Target, a C4-type zinc ribbon domain-containing protein from unclassified bacteria: MKNNQIELLILLQDILLMLKEAEEEEKQMGFKVEAREKLEKVRDDLAITIKPPLLGTFKRLCGKHRRSVVPVRNETCLGCFAKLPTSYVTRTRDDDSIFTCEQCGRILYWID

Starting nanobody, numbered sequentially along its chain: QVQLVESGGGLVQAGGSLRLSCGASGTIFSIAMMGWYRQASGKQRELVASILGNGILIYADSVKGRFTISRDNAKNTVYLQMNSLKPEDTAVYYCKARIHTLTEMVSYWGQGTQVTVSS

Structure prediction before any mutation:
């Protein structure tokens, strides 16, 4: 899904994790990693491209979880490892559908 | 485990060109970022160029217009084309990648490849 809102959200999550890693590297090494400011600009530019309700849900989840958008494998949420309802298997997973885990609330994407 | 292997370094005269390669091997679900950093003797490691999973490119100001980063997704390989090389480009160049393994994202560094630009 090249213009899928979920794909943009996964990328935003990756950038947030990279920024957290850069912060930890700076503390351990004692010097600033130059890329951090450029990543912050990319984060901000990317956030504008995500529909506000989805971004709001994502931000709320990030207050609770390190990873808020997680893959599904074998009917299982890979964030909390709960099994998903079988009704999720039969639903169309198009660009407009947003699925969340009933157990942990994380936003889901399928990797098959 | 994931390994990053750099190649393509060496000695080149000022104004010359080199192409660096970095291949990632091992258990890889997807790659969030691949990029190049460099460290000159006595200086801090700095970003040279990186490419994000969606294709966004980031360049250090000092190399913009002279260096080009590209990626072959089928081979999990990133390239750095370095043109118009200057003596101040002399450094050990390190490949870095952030890689998804389904349940986590982990950063890996290569061992480094020396680039020496003579005047």
């Amino acid at each position: 899904m090249k213009n899928n809102q979920i794909e943009l959200l996964i990328l935003l999550q990756d950038i947030l994790l990279m920024l957290k890693e850069a912060e930890e590297e700076e503390k351990q090494m004692g010097f600033k990693v130059e890329a951090r400011e450029k990543l912050e600009k990319v984060r901000d530019d990317l956030a504008i491209t995500i529909k506000p309700p989805l971004l709001g849900t994502f931000k709320r989840l990030c207050g609770k979880h390190r990873r808020s958008v997680v893959p599904v494998r074998n009917e299982t949420c890979l964030g909390c490892f709960a099994k998903l309802p079988t009704s999720y298997v039969t639903r169309t997973r198009d660009d407009d559908s947003i699925f969340t885990c009933e157990q942990c609330g994380r936003i889901l994407y399928w990797i098959d | 485990q994931v390994q990053l292997v750099e190649s393509g370094g060496g000695l080149v005269q000022a104004g010359g060109s080199l192409r660096l390669s970095c291949g990632a091997s091992g258990t890889i679900f997807s790659i969030a970022m691949m990029g190049w950093y460099r460290q000159a003797s006595g200086k801090q490691r700095e970003l040279v160029a990186s490419i994000l999973g969606n294709g966004i490119l980031i360049y250090a100001d000092s190399v913009k217009g002279r260096f080009t980063i590209s990626r072959d997704n089928a081979k999990n390989t990133v390239y750095l084309q370095m043109n118009s090389l200057k003596p101040e480009d002399t450094a050990v160049y390190y490949c870095k990648a952030r890689i998804h393994t389904l349940t986590e994202m982990v950063s890996y560094w290569g061992q480094g490849t020396q680039v020496t630009v003579s005047s």

The target's site combined a helical surface, where hydrophobic L11, I15, M18 and V42 lay among charged D14, E21, E25 and K38, with loops bearing R66, R67, R73, F81 and I111. All structures and binding effects here were computed, not measured. Every mutation was in the binder, and each variant was compared with its parent, the best design up to that point.

The first variant was A32->N + E104->D. In CDR1, A32 rested against the target's D14, while E104 in CDR3 grazed R67. The prediction judged the pair beneficial, and it became the parent. N32 sat loosely beside D14, and D104 formed a salt bridge with the target's R66. That charge pairing may have helped, but neither mutation was tested alone.

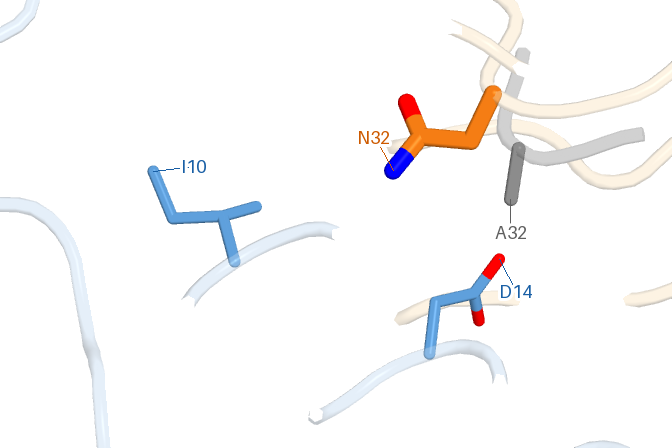
A32->N near the target's I10 and D14, with the old side chain gray, the new one orange and target residues blue. Dashes in these pictures mark polar contacts in a single prediction; the text follows the consensus of the predictions, so the two can differ.

L52->I changed a CDR2 residue that only skimmed the target's L11, I15, M18 and V42. The modelled result was better binding, and the mutation was kept. I52 packed against I15, so branching closer to the backbone probably suited this hydrophobic patch.

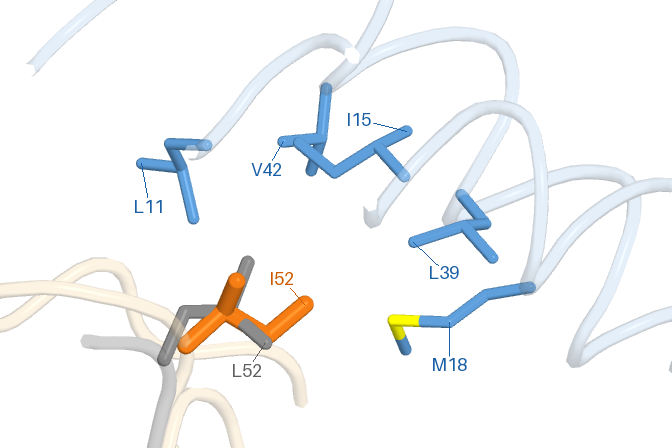
L52->I among the target's L11, I15, M18, L39 and V42.

Next came F29->L + Y59->N. F29 in CDR1 lay against the target's I111, and Y59 in CDR2 brushed K38. Introducing both brought a predicted decline in binding. L29 still reached I111 and N59 made a backbone hydrogen bond to K38, but framework residue Q44 lost its hold on the target's G30 and K32, which may have outweighed the new bond.

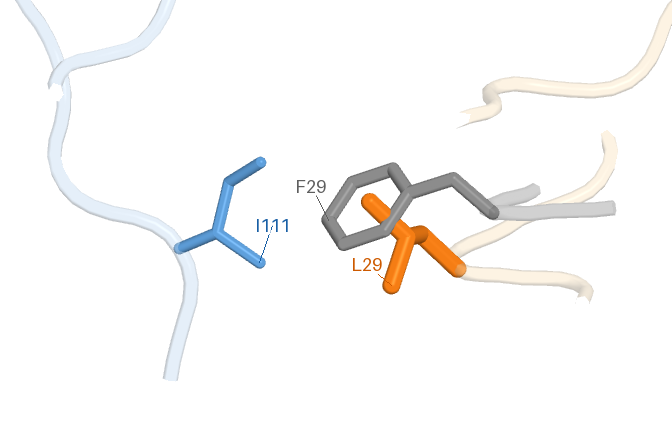
F29->L beside the target's I111.

Carrying F29->Y, which added a hydroxyl to the ring facing the target's I111, the binder was predicted to bind much like the parent. Y29 kept that contact, suggesting that either ring would serve.

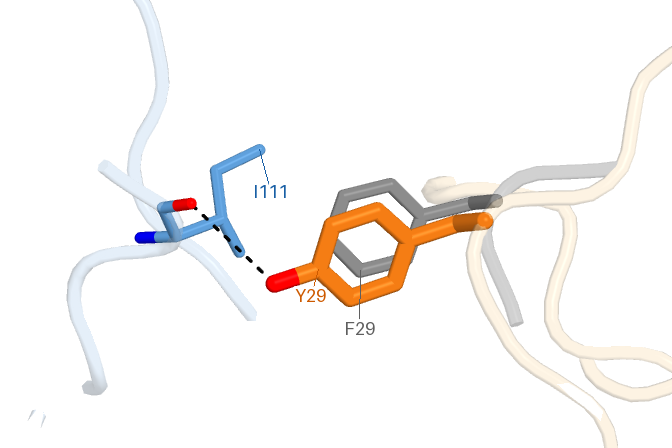
F29->Y beside the target's I111.

R98->H replaced a CDR3 arginine that formed salt bridges with the target's D14 and E21 and lay against M18. Computed affinity was reduced. H98 hydrogen-bonded to both acids and packed on D14, L17 and M18. In this parent, those contacts apparently did not repay the loss of two salt bridges.

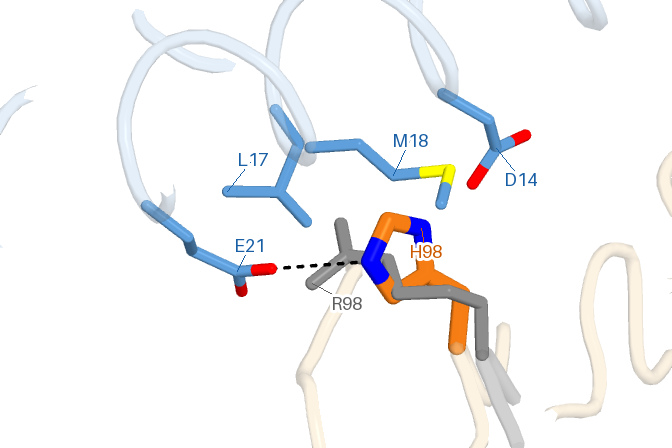
R98->H with the target's D14, L17, M18 and E21.

F29->D + Y59->W altered the rings that covered the target's I111 and grazed K38. With both, the binder was expected to bind less tightly. W59 made a backbone hydrogen bond to K38, but D29 found no stable partner, and the binder's L102 also left I111. A carboxylate was probably a poor match for that nonpolar spot.

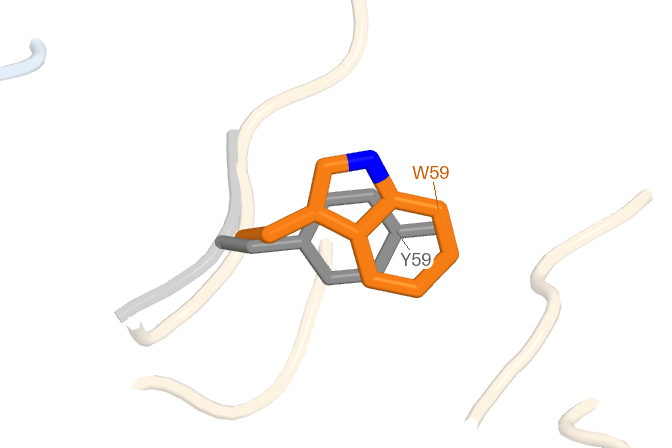
Y59->W, with no target residue near enough to draw.

In G53->S + T103->P, the CDR2 glycine had barely reached the target's L11, while T103 in CDR3 made a backbone hydrogen bond to R67 and packed against F81. The computed verdict was detrimental. S53 added little, and P103 kept the bond but leaned on L78 instead. Lost F81 packing or altered loop flexibility could have been responsible.

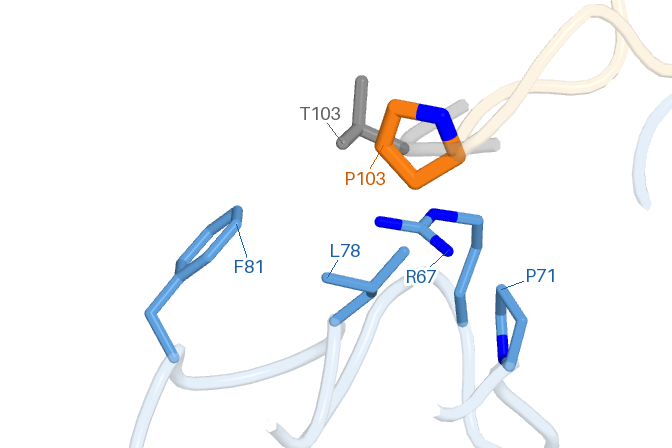
T103->P with the target's R67, P71, L78 and F81.

G53->T + S107->W enlarged the glycine near the target's L11 and a CDR3 serine hydrogen-bonded to E21. The predicted result was a loss of binding. T53 packed on L11, and W107 reached M18 while still bonding to E21. However, the binder shifted and Q44 left the target's G30, so the extra bulk may have cost contacts elsewhere.

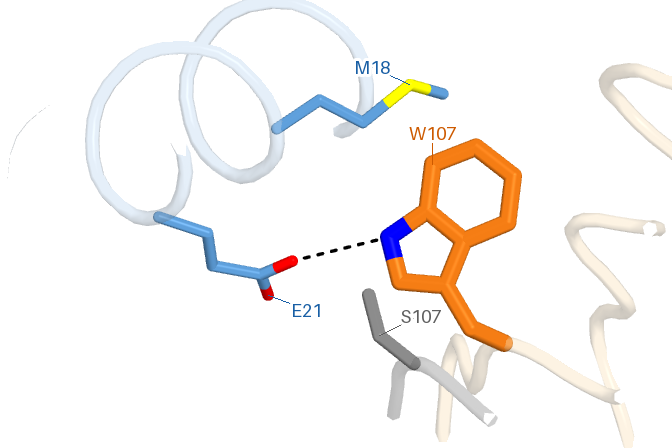
S107->W with the target's M18 and E21.

N32->A + G53->H removed an asparagine that, in this parent, hydrogen-bonded to the target's D14, and replaced the glycine by L11. Together they produced no real shift in predicted binding. A32 only brushed D14 and M18, while H53 packed on L11 and bonded to D14, perhaps standing in for the asparagine.

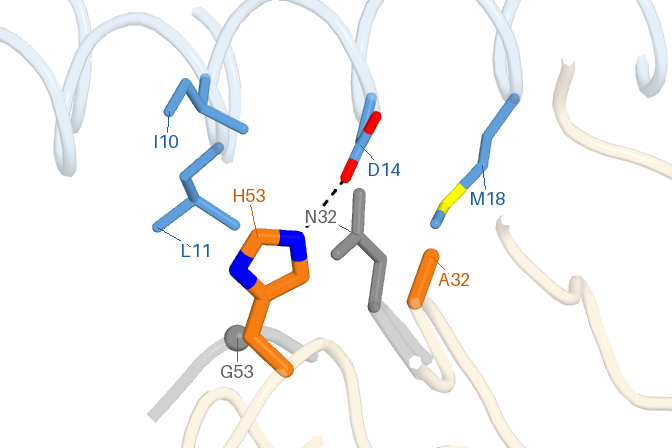
N32->A + G53->H with the target's I10, L11, D14 and M18.

L102->T + S107->N changed two CDR3 residues, one packed against the target's R73 and I111, the other bonded to E21. This variant was modelled to bind worse than the parent. Both replacements barely met those partners. Threonine probably lacked leucine's nonpolar reach, and asparagine did not reproduce serine's hydrogen bond.

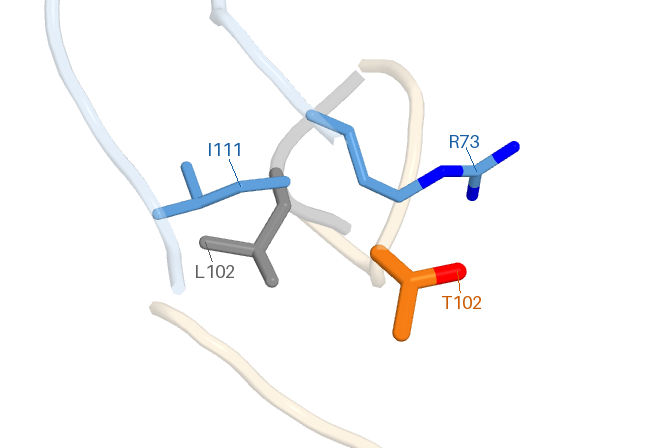
L102->T near the target's R73 and I111, with the old binder laid onto the new pose.

I52->V + L102->I made conservative swaps, the first at the target's I15 and the second at R73 and I111. Predicted affinity fell. Both residues kept their partners, so their own contacts did not explain the drop, although Q44 again lost the target's G30 and K32.

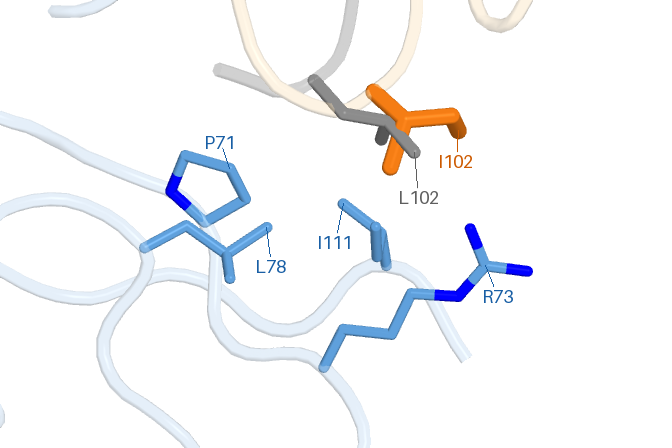
L102->I with the target's P71, R73, L78 and I111.

R98->H + H100->Y replaced the arginine bridging the target's D14 and E21 and a CDR3 histidine bonded to the target's Y109. The binder was expected to bind far less tightly. H98 again traded salt bridges for hydrogen bonds, and Y100 lay against R67 without the bond to Y109. Since R98->H alone had cost less, tyrosine probably added to the damage.

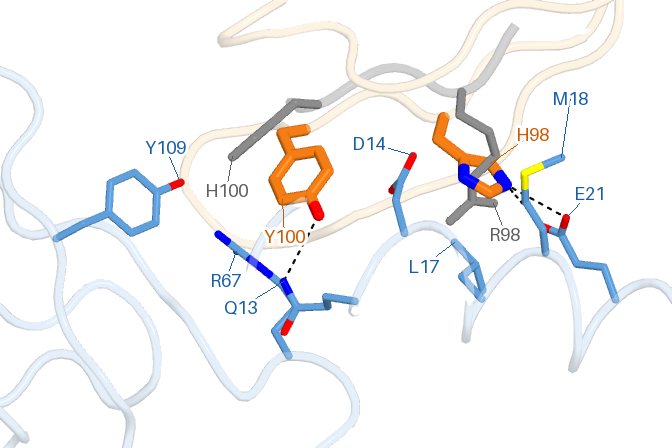
R98->H + H100->Y with the target's D14, M18, E21, R67 and Y109.

N32->A + R98->H changed two residues that both engaged the target's D14, with R98 also contacting M18 and E21. The prediction rated this pair beneficial, and it became the parent. A32 lay only lightly against D14, H98 packed on M18 and bonded to E21, and H100 both packed against and bonded to D14. The binder's I52 also reached M18. Because R98->H had hurt alongside N32, its effect appeared to depend on its neighbor, perhaps through crowding around D14.

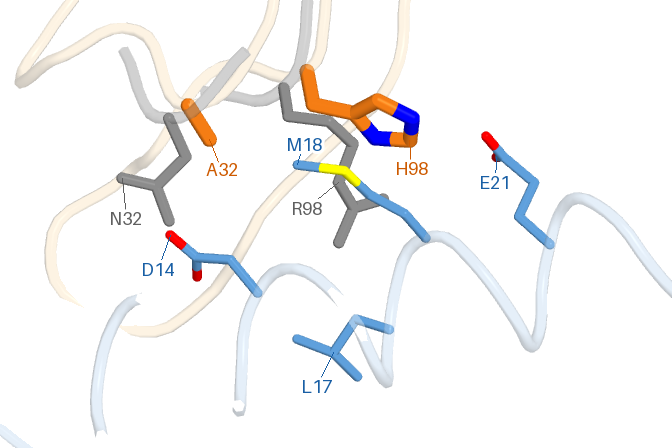
N32->A + R98->H with the target's D14, L17, M18 and E21.

I52->R + G53->R put arginines where isoleucine had packed on the target's I15 and M18 and glycine had skimmed L11. The modelled result was a severe loss of binding. No reliable bound arrangement emerged, plausibly because two long, charged side chains could not settle on a hydrophobic patch.

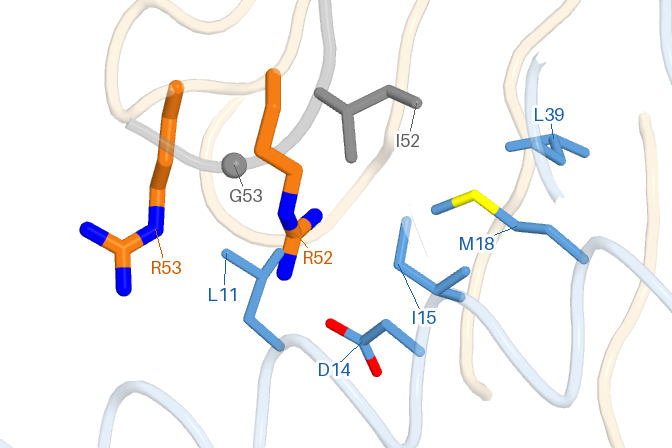
I52->R + G53->R laid onto the earlier design's pose, with the target's L11, D14, I15, M18 and L39.

Y59->A + H100->N removed a ring that grazed the target's E34 and K38, and the histidine now holding D14. Introducing them left predicted binding about the same. A59 made a backbone hydrogen bond to K38, and N100 preserved the bond to D14, suggesting that an amide could fill the histidine's role.

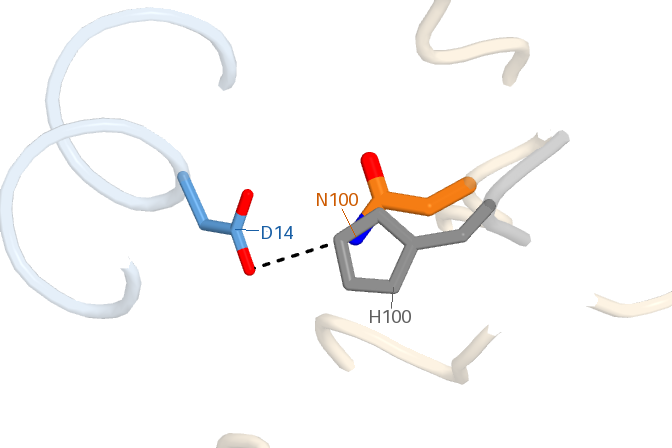
H100->N beside the target's D14.

Carrying Y59->F, at that same loose contact with the target's E34 and K38, the binder was expected to match the parent. F59 stayed equally peripheral, so the hydroxyl seemed dispensable.

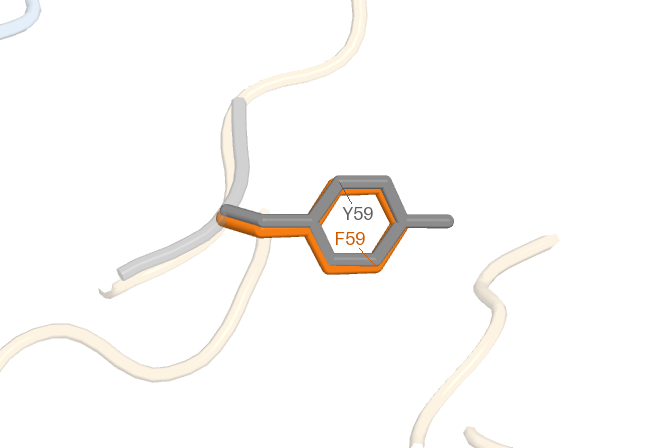
Y59->F, with no target residue near enough to draw.

I52->F + G53->V enlarged the residues facing the target's I15 and M18 and its L11, respectively. Modelled affinity was reduced. F52 kept both partners and added L39, while V53 hardly touched L11. The binder's H98 lost its bond to E21, so the bulk may have disturbed the neighboring polar contacts.

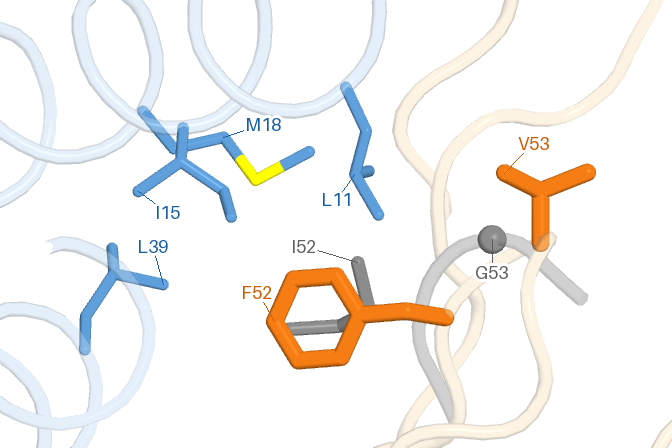
I52->F + G53->V with the target's L11, I15, M18 and L39.

I52->T + G53->Q placed polar side chains at the same positions, opposite the target's I15, M18 and L11. The binder was expected to bind much less tightly. It adopted a different pose, with both new residues hydrogen-bonded to the target's E7. Losing isoleucine's hydrophobic contact probably helped dislodge it.

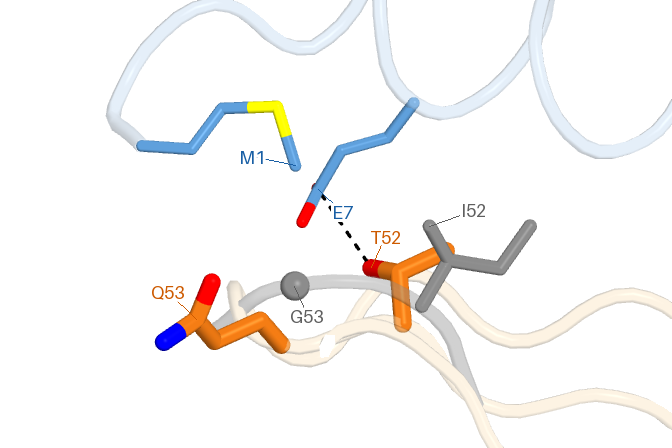
I52->T + G53->Q near the target's M1 and E7, with the old binder laid onto the new pose.

A32->L + K96->N changed an alanine that brushed the target's D14 and M18, and a CDR3 lysine salt-bridged to E21 and E25. The computed verdict was strongly detrimental. L32 packed on D14 and M18, but N96 had no lasting contact, and the binder's S107 lost its bond to E21. The missing positive charge was a likely cause, though crowding by leucine could not be excluded.

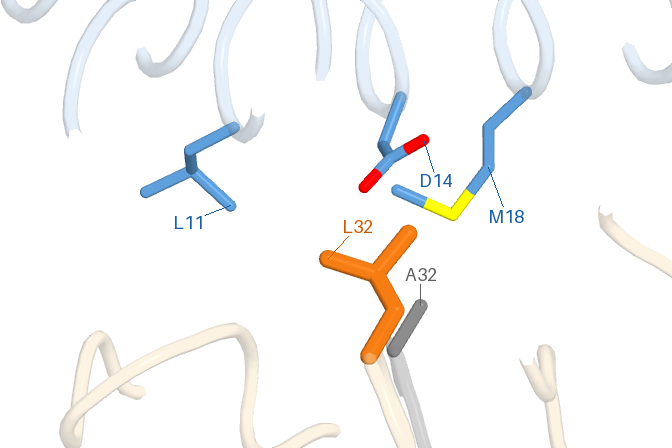
A32->L with the target's L11, D14 and M18.

The best design overall came from the N32->A + R98->H variant. With position 32 back at alanine, it differed from the start by L52->I + R98->H + E104->D. It was predicted to bind far better than the starting nanobody, with a confidently modelled interface.

Final sequence: QVQLVESGGGLVQAGGSLRLSCGASGTIFSIAMMGWYRQASGKQRELVASIIGNGILIYADSVKGRFTISRDNAKNTVYLQMNSLKPEDTAVYYCKAHIHTLTDMVSYWGQGTQVTVSS

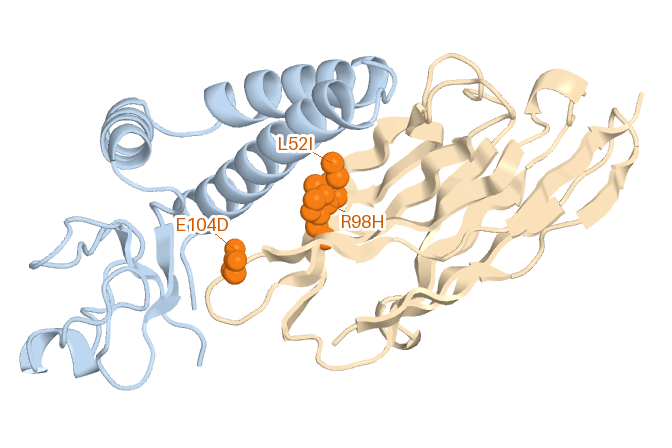
The whole final complex, with the target pale blue, the binder pale orange and side chains that differ from the start as orange spheres.

The predictions favored a binder that covered the target's hydrophobic patches and paired with the acids beside them. Isoleucine at binder position 52 suited the target's I15 and M18, supported by M33 and M105 on M18 and by I56 and I58 on V42. The acids were best served by K96 bridging E21 and E25, S107 bonding to E21, and histidine or asparagine at 100 bonding to D14. Histidine at 98 was favored when paired with alanine at 32.

On the target's loops, the predictions favored phenylalanine or tyrosine at binder position 29 against I111, leucine at 102 against R73 and I111, and threonine at 103 by R67 and F81. Framework residues Q44, R45 and E46 held the target's G30 to K32 stretch, while position 59 tolerated phenylalanine or alanine. The changes to avoid, mostly inferred from paired mutations, were charged or polar residues at 52 and 53 together, an acid at 29, tyrosine at 100 and loss of the lysine at 96.